# Tuning a minibinder against a ketoreductase domain

The target is a ketoreductase (KR) domain-containing protein from Mesangiospermae, and the starting design is a 65-residue minibinder. Every structure here, and every gain, loss or tie in binding, is a computational estimate rather than a measurement.

Target sequence: MRNMTSSGSSCRGIAAIVGVGPNLGRSIARKFAHEGYTVAILARDLGRLSRFADEIAREEKSQVFAIRIDCSDSRSVREAFEGVLSLGFVEVLVYNAYQPVSWQPTNFTEISFDSFQKSIAISSLGAFLCAQQVLSGMVERGKGTIIFTGCSASLNGIAGFSELCKN

Starting design: DDDIIADAVIRAVEEDMPDGRIRRLRVRRLPLPSKSGKPPVKVTVEIYEAKGDDETHFLIVFTIS

Backbone model:
Amino acid sequence: MRNMTSSGSSCRGIAAIVGVGPNLGRSIARKFAHEGYTVAILARDLGRLSRFADEIAREEKSQVFAIRIDCSDSRSVREAFEGVLSLGFVEVLVYNAYQPVSWQPTNFTEISFDSFQKSIAISSLGAFLCAQQVLSGMVERGKGTIIFTGCSASLNGIAGFSELCKN
Amino acid sequence: DDDIIADAVIRAVEEDMPDGRIRRLRVRRLPLPSKSGKPPVKVTVEIYEAKGDDETHFLIVFTIS
């Protein structure tokens, strides 16, 4: 089942997963915990995130840390990653920050410009800001992986306003 | 071991989108200039598409080595 033995992976670094919700982000976090990484999961809702962290840690018998982040706010990103980097070397960054936009059923035109701007900031600026926090360490060590996940269908869809893919 | 990292994400996508098809679209190697006295690092960029009936997910994987 685990043919890649943990003997060679006992010194694995941190896997930081940004955008951990109930679907894809949580599944990604579980896979890295299974592979022996210390996992930091980051999202806006710390209450739900802490429950995910406890569940994964129990299921995979691993260390999982929950850290609040607002990917639209550069100060929040910097502070969150100070916490992540205090845990050790970040070997893997997965940026899966998907924030679904709630549609008001009675008024399509009331999708605020502010909500649209936040969606764009989370999708592109957040990715850049998070990558900045870990990239220099990865280059210095000559080791690291950064993964961005995204969905193009809802941005091109008939719905008109960005409806991000499931996480 | 870089295969392990991308594989973990790919397997997670397969679980959450079981009707989707995953294809690797592109692989590029980008040399990074090194500072004096340090070995050069390389960046491998891989792009994956997970295409389902109603949505497409893209994965962009940057591996530093």
């Amino acid at each position: 089942m685990r043919n890649m033995t943990s003997s060679g992976s006992s010194c694995r670094g941190i896997a930081a997963i940004v955008g951990v919700g109930p679907n894809l982000g949580r599944s990604i976090a579980r896979k890295f915990a299974h592979e022996g990484y210390t996992v930091a999961i980051l999202a806006r809702d710390l209450g739900r995130l802490s429950r995910f962290a406890d569940e994964i840690a129990r299921e995979e018998k691993s260390q999982v840390f929950a850290i609040r982040i607002d990917c639209s706010d550069s100060r929040s990103v910097r502070e969150a990653f100070e916490g992540v980097l205090s845990l050790g070397f970040v070997e893997v960054l997965v940026y899966n920050a998907y924030q679904p936009v709630s549609w008001q059923p009675t008024n399509f035109t009331e999708i605020s410009f502010d909500s649209f701007q936040k969606s764009i900031a989370i999708s592109s600026l957040g990715a850049f800001l998070c990558a900045q926090q870990v990239l220099s360490g990865m280059v210095e060590r000559g080791k690291g992986t950064i993964i961005f996940t995204g969905c193009s269908a809802s941005l091109n869809g008939i719905a008109g306003f960005s409806e991000l893919c499931k996480n | 071991d870089d295969d392990i990292i991308a594989d973990a994400v790919i397997r997670a996508v397969e679980e959450d989108m079981p009707d989707g098809r995953i294809r690797r679209l592109r692989v590029r190697r980008l040399p990074l200039p090194s500072k004096s006295g340090k070995p050069p690092v390389k960046v491998t960029v891989e792009i994956y598409e997970a295409k389902g009936d109603d949505e497409t997910h893209f994965l962009i994987v940057f591996t530093i080595s």

The binder's third strand runs alongside the target's G144 to S152 strand, making backbone hydrogen bonds through T56, F58, I60, F62 and I64. Its helix lays I5, A8, V9, A12 and V13 across a largely hydrophobic target surface that includes L24, I28, F32 and V92, while binder E15 forms salt bridges with target R30 and K31.

Each variant is compared with the working design, meaning the best so far. Substitutions always refer to the binder.

## T56I

The T56I mutant is predicted to bind about as well as the starting design, which stays. In the third strand, T56 pairs its backbone with target S152, whereas isoleucine makes no steady contact. The binder repositions and its I47 reaches target F161, which may offset the loss.

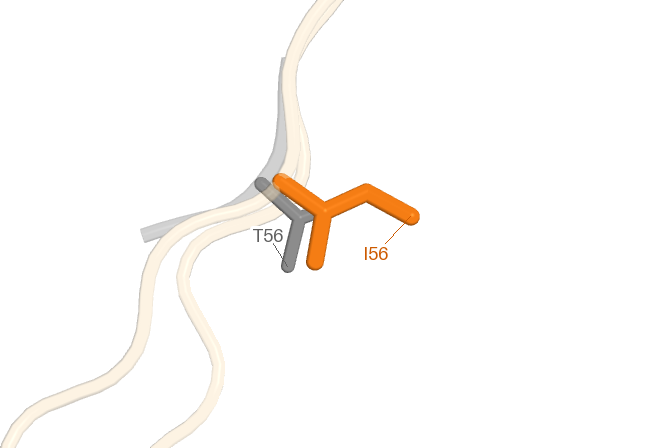
T56I with the old binder overlaid on the new pose, the old side chain gray and the new one orange; target residues, blue in these close-ups, are too distant to appear. The close-ups each come from a single predicted structure, whose polar contacts are dashed; some don't hold up in repeat predictions, and the text doesn't count them.

## I5V+L59W

With I5V+L59W, predicted association deteriorates, so the pair is dropped. Valine keeps the helix's contacts with target F32, V92 and T145. In the third strand, L59 only grazes target F148 and T149, while tryptophan presses against I147 and T149. The binder moves and its V13 leaves target L24. The bulky indole may be prying the helix away, though the smaller valine could also contribute.

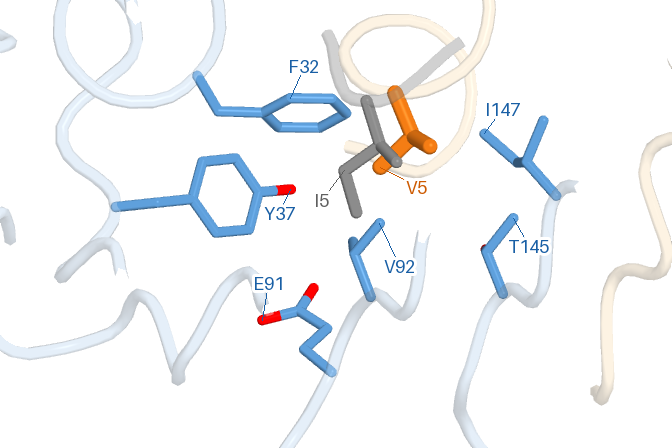
I5V beside target F32, Y37, V92 and T145.

## D16S+V41T+I64A

D16S+V41T+I64A appears to impair modelled binding and is discarded. At the end of the helix, serine loses the aspartate's contact with target L24. Position 41, in the second strand, stays marginal. At the end of the third strand, alanine keeps the backbone bond to target G144 but gives up M138, V139 and G142. Losing that hydrophobic anchor may be why the binder slides, taking its I5 from target F32 and V92 over to L24.

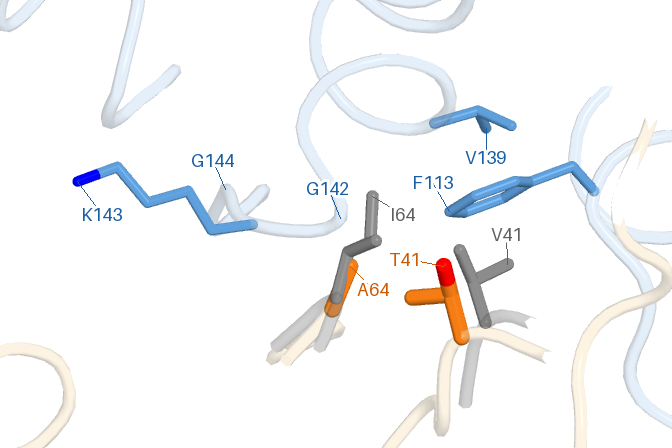
I64A and V41T near target V139, G142, K143 and G144, with the old binder overlaid on the new pose.

## D16E+S34R

Once D16E+S34R is introduced, the binder is expected to bind more tightly, and this becomes the working design. Glutamate, longer than aspartate, keeps target L24, reaches N23 and hydrogen-bonds to S27. Loop residue S34 has no steady partner, but arginine lies against target V139 and E140 and hydrogen-bonds to the E140 backbone. Extra reach plausibly helps at either site; this variant cannot divide the credit.

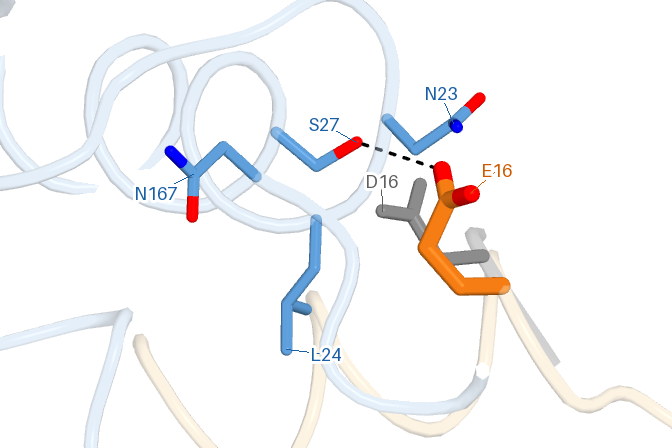
D16E with target N23, L24 and S27.

## V13E+E55G+L59R

The V13E+E55G+L59R mutant is predicted to bind far less avidly and is rejected. Helix position 13 still touches target L24, now with an acidic side chain. Glycine removes the contact between third-strand E55 and target L164, and arginine at 59 lies against I147 and T149, where leucine meets I147. Burying charges in these nonpolar surroundings is a likely cost, and glycine may loosen the strand too.

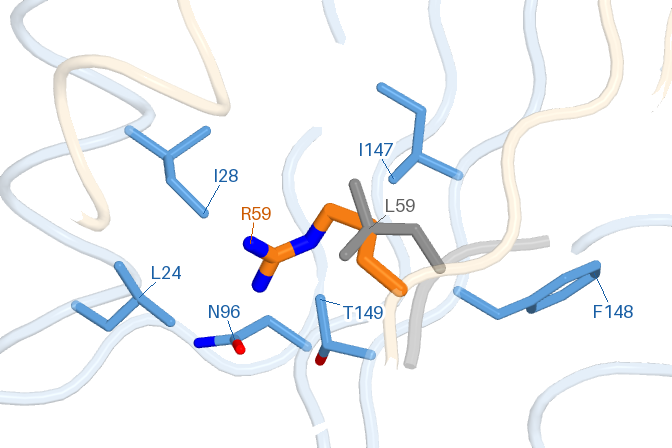
L59R among target L24, I28, I147 and T149.

## E16T+L25S+V61T

With E16T+L25S+V61T, computed association weakens, and the working design is unchanged. T16 keeps target L24 but loses N23 and the S27 hydrogen bond, although binder E15 now bonds to S27. Position 25, in the first strand, has no steady target contact either way. T61 still meets target I147, but swapping a methyl for a hydroxyl probably suits that hydrophobic neighbor poorly.

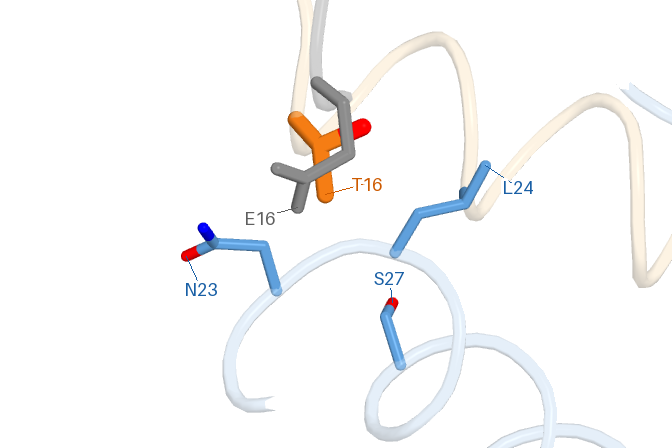
E16T next to target N23, L24 and S27.

## L30D+F62L

L30D+F62L appears to have little effect on predicted binding and is not retained. Aspartate gives up the first strand's contact with target I111. Leucine at 62 keeps the backbone bond to target I146 but loses the phenylalanine's contacts with W103, F116 and F148. The tie suggests that these side-chain contacts are dispensable here.

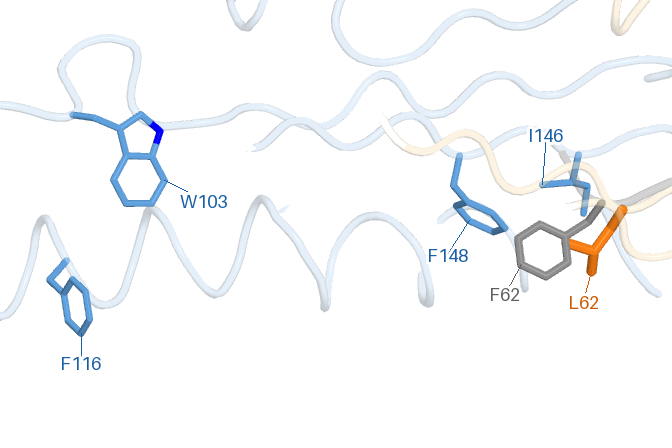
F62L facing target W103, F116, I146 and F148.

## E16L+L59Q+I64V

Once E16L+L59Q+I64V is in place, predicted binding falls sharply, and the variant is set aside. The model cannot place it reliably, so there are no new contacts to interpret. Chemically, it removes the group that hydrogen-bonds to target S27, puts a polar amide by I147 and shortens the side chain against M138 and V139. Any of these could matter.

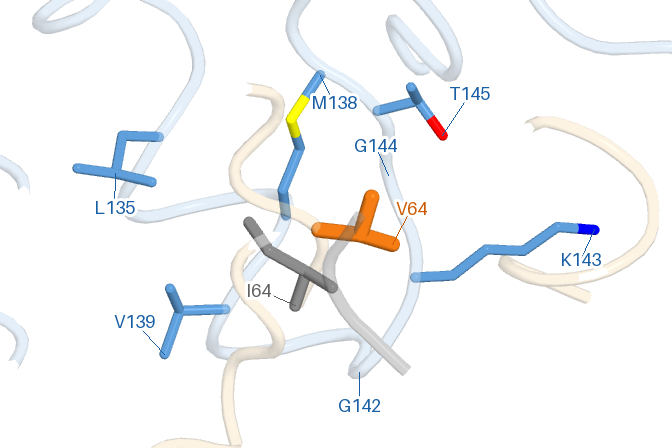
I64V near target L135, M138, V139 and G144, with the variant overlaid on the earlier design's pose.

## E55D+F62I

The E55D+F62I mutant is expected to bind much as the working design does, so nothing is carried forward. The shorter aspartate leaves target L164 and merely brushes C151. I62 loses target W103 but retains F116, F148 and the backbone bond to I146. Again, position 62 seems not to need an aromatic ring.

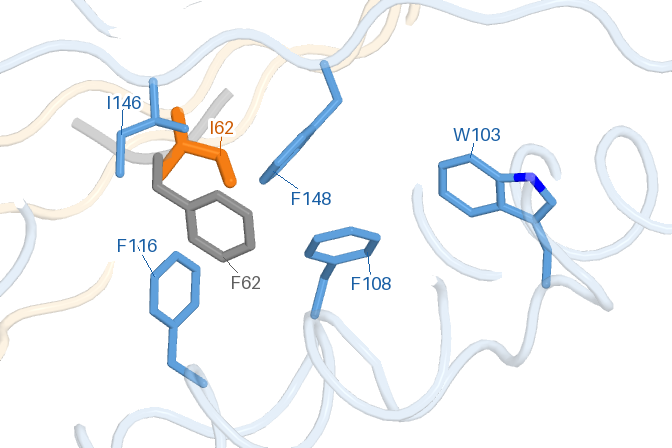
F62I alongside target W103, F116, I146 and F148.

## A8S+E16A

With A8S+E16A, modelled association seems to hold, and the working design stays. Serine is small enough to sit against target F32 as alanine does. A16 loses target N23 and S27 and hardly reaches L24. The glutamate's hydrogen bond therefore looks optional, which hints that R34 supplies the earlier gain and that E16T is not the main problem in its variant.

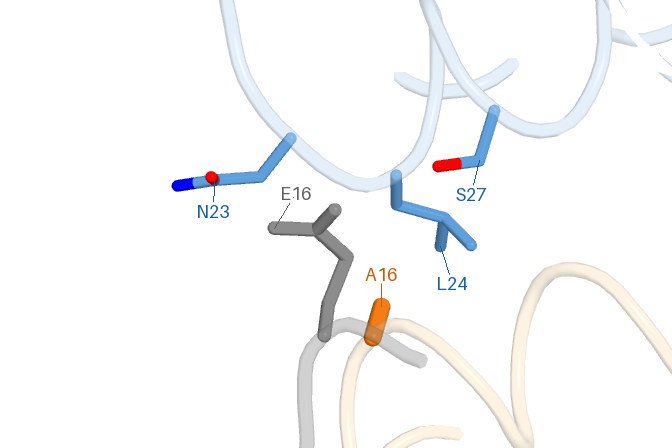
E16A near target N23, L24 and S27.

## F58E+L59V+F62I

F58E+L59V+F62I appears to improve predicted binding, and all three third-strand substitutions enter the working design. E58 keeps the backbone bond to target G150 and adds contact with P100. V59 meets target T149 in place of I147, while I62 again keeps F116 and F148. Elsewhere, binder R26 reaches target P105 and binder E55 reaches C151, although E16 loses its hydrogen bond.

Since F62I is part of an earlier tie, positions 58 and 59 are the likelier sources of the gain. Valine favors strands and may fit better than the larger or polar residues tried at 59.

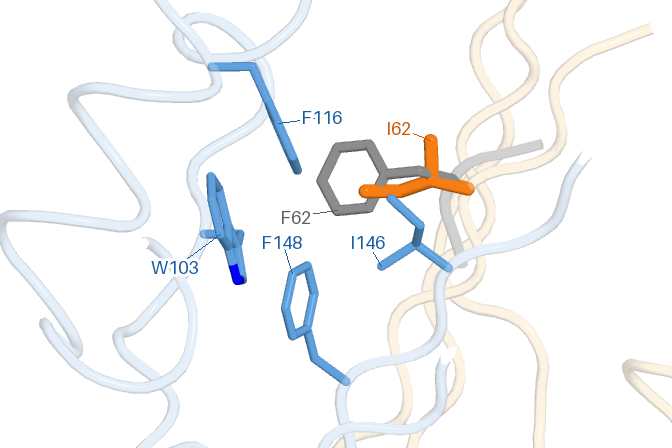
F62I with target W103, F116, I146 and F148.

## A12E+E55D

Once A12E+E55D is introduced, the binder is predicted to bind far more loosely, so the pair is rejected. A12 nestles against target S27, I28 and K31, and E55 touches C151 and L164; neither replacement has a steady contact. The binder shifts, pulling its I5 off target F32, V92 and T145. E55D is tolerated in an earlier variant, so the likelier cause is a long, charged side chain where the helix lies close to the target.

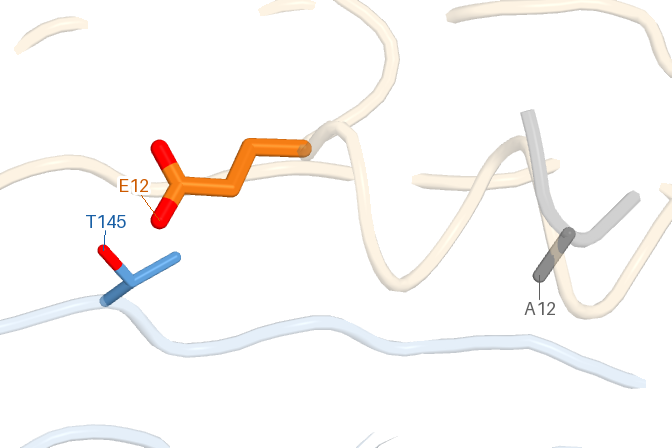
A12E near target T145, with the old binder overlaid on the new pose.

## E55T+I60M

The E55T+I60M mutant is predicted to bind about as well as the working design and is not kept. T55 trades target C151 and L164 for glancing contact with S152 to S154. M60 loses target Y98 and W103 but still touches F148 and pairs with its backbone. Some peripheral contacts also vanish, so the preserved strand pairing may matter more than these side-chain details.

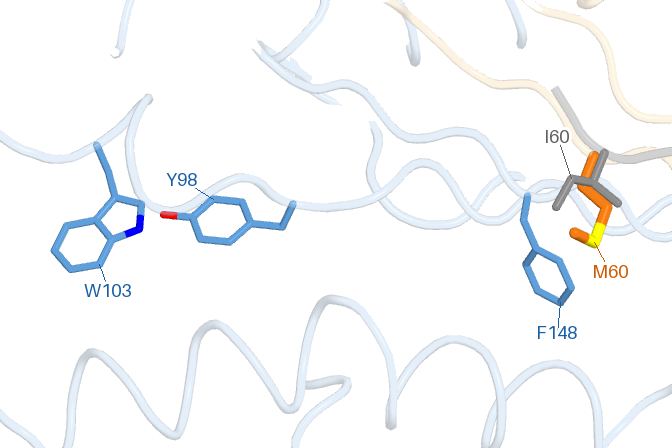
I60M beside target Y98, W103 and F148.

## I5L

With I5L, computed association deteriorates, so isoleucine stays. Leucine keeps target F32, V92 and T145 and even adds Y37, while the distant binder E55 loses target C151. The contacts do not clearly explain the decline; this site may simply prefer isoleucine's shape.

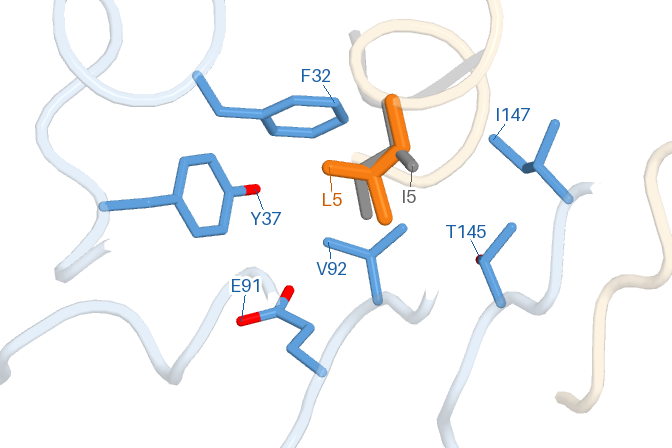
I5L among target F32, Y37, V92 and T145.

## H57M

H57M appears to strengthen predicted binding and joins the working design. In the third strand, histidine touches target C151 and hydrogen-bonds to the G150 backbone. Methionine gives up that bond and settles against target L24, G150 and L164. The gain belongs to this substitution alone, probably because a flexible, nonpolar side chain fills the space between the leucines better than a polar ring does.

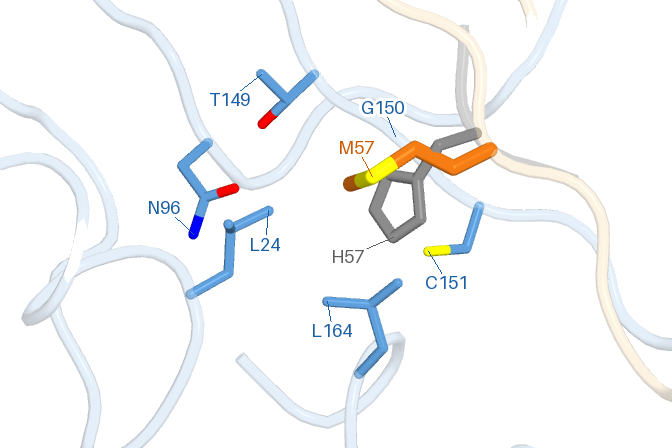
H57M with target L24, G150, C151 and L164.

## R11W+P31F+I60Y

Once R11W+P31F+I60Y is in place, the binder is expected to bind much more loosely, and the variant is discarded. Helix position 11 loses its faint contact with target K31. In the first strand, P31 only skims target I111, whereas F31 makes backbone bonds with T109 and I111. Y60 adds target W103 and L155 to the isoleucine's Y98 and F148.

However, the binder moves, and its I5 leaves target F32, V92 and T145 for L24. The new aromatics may win local contacts at the expense of the helix's seating, though none can be singled out.

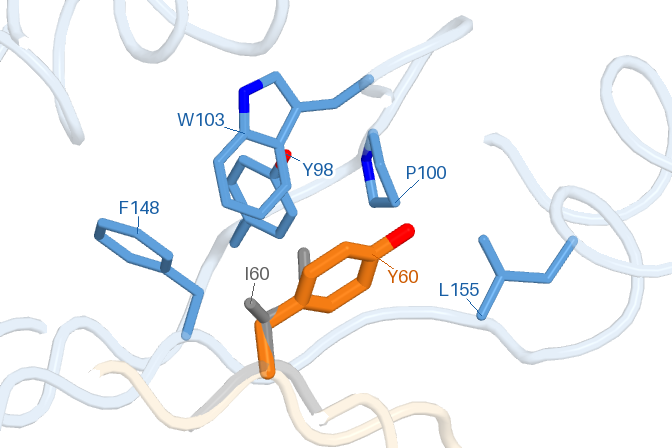
I60Y surrounded by target Y98, W103, F148 and L155.

## The final design

The best design overall is the H57M variant, which carries D16E+S34R+H57M+F58E+L59V+F62I. It has a confidently modelled interface and is predicted to bind far better than the start.

Final sequence: DDDIIADAVIRAVEEEMPDGRIRRLRVRRLPLPRKSGKPPVKVTVEIYEAKGDDETMEVIVITIS

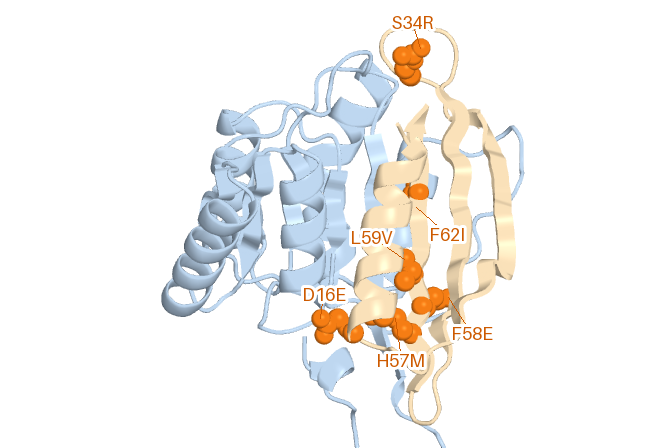
The final complex, with the target pale blue, the binder pale orange and the side chains that differ from the start as orange spheres.

## What this target wants from a binder

The predictions favor a binder strand paired along target G144 to S152, with a helix seated on L24, I28 and F32. On the helix, they favor isoleucine at 5, small residues at 8 and 12, and probably nonpolar ones at 9 and 13.

On the strand, the clearest preference is methionine at 57, between target L24 and L164. Compact hydrophobic residues at 59 and 61 and isoleucine at 64 also look suitable, as do glutamate at 58 and a loop arginine at 34 reaching target E140, although these are tested only in combinations. Positions 16, 55 and 62 seem more forgiving, and 60 accepts isoleucine or methionine.

The predictions argue against charge at 12 or 13, bulky or polar residues at 59, and trimming I64. They also disfavor extra contacts that come with a displaced helix: every variant that pulls binder I5 off target F32 and V92 is predicted to bind more weakly.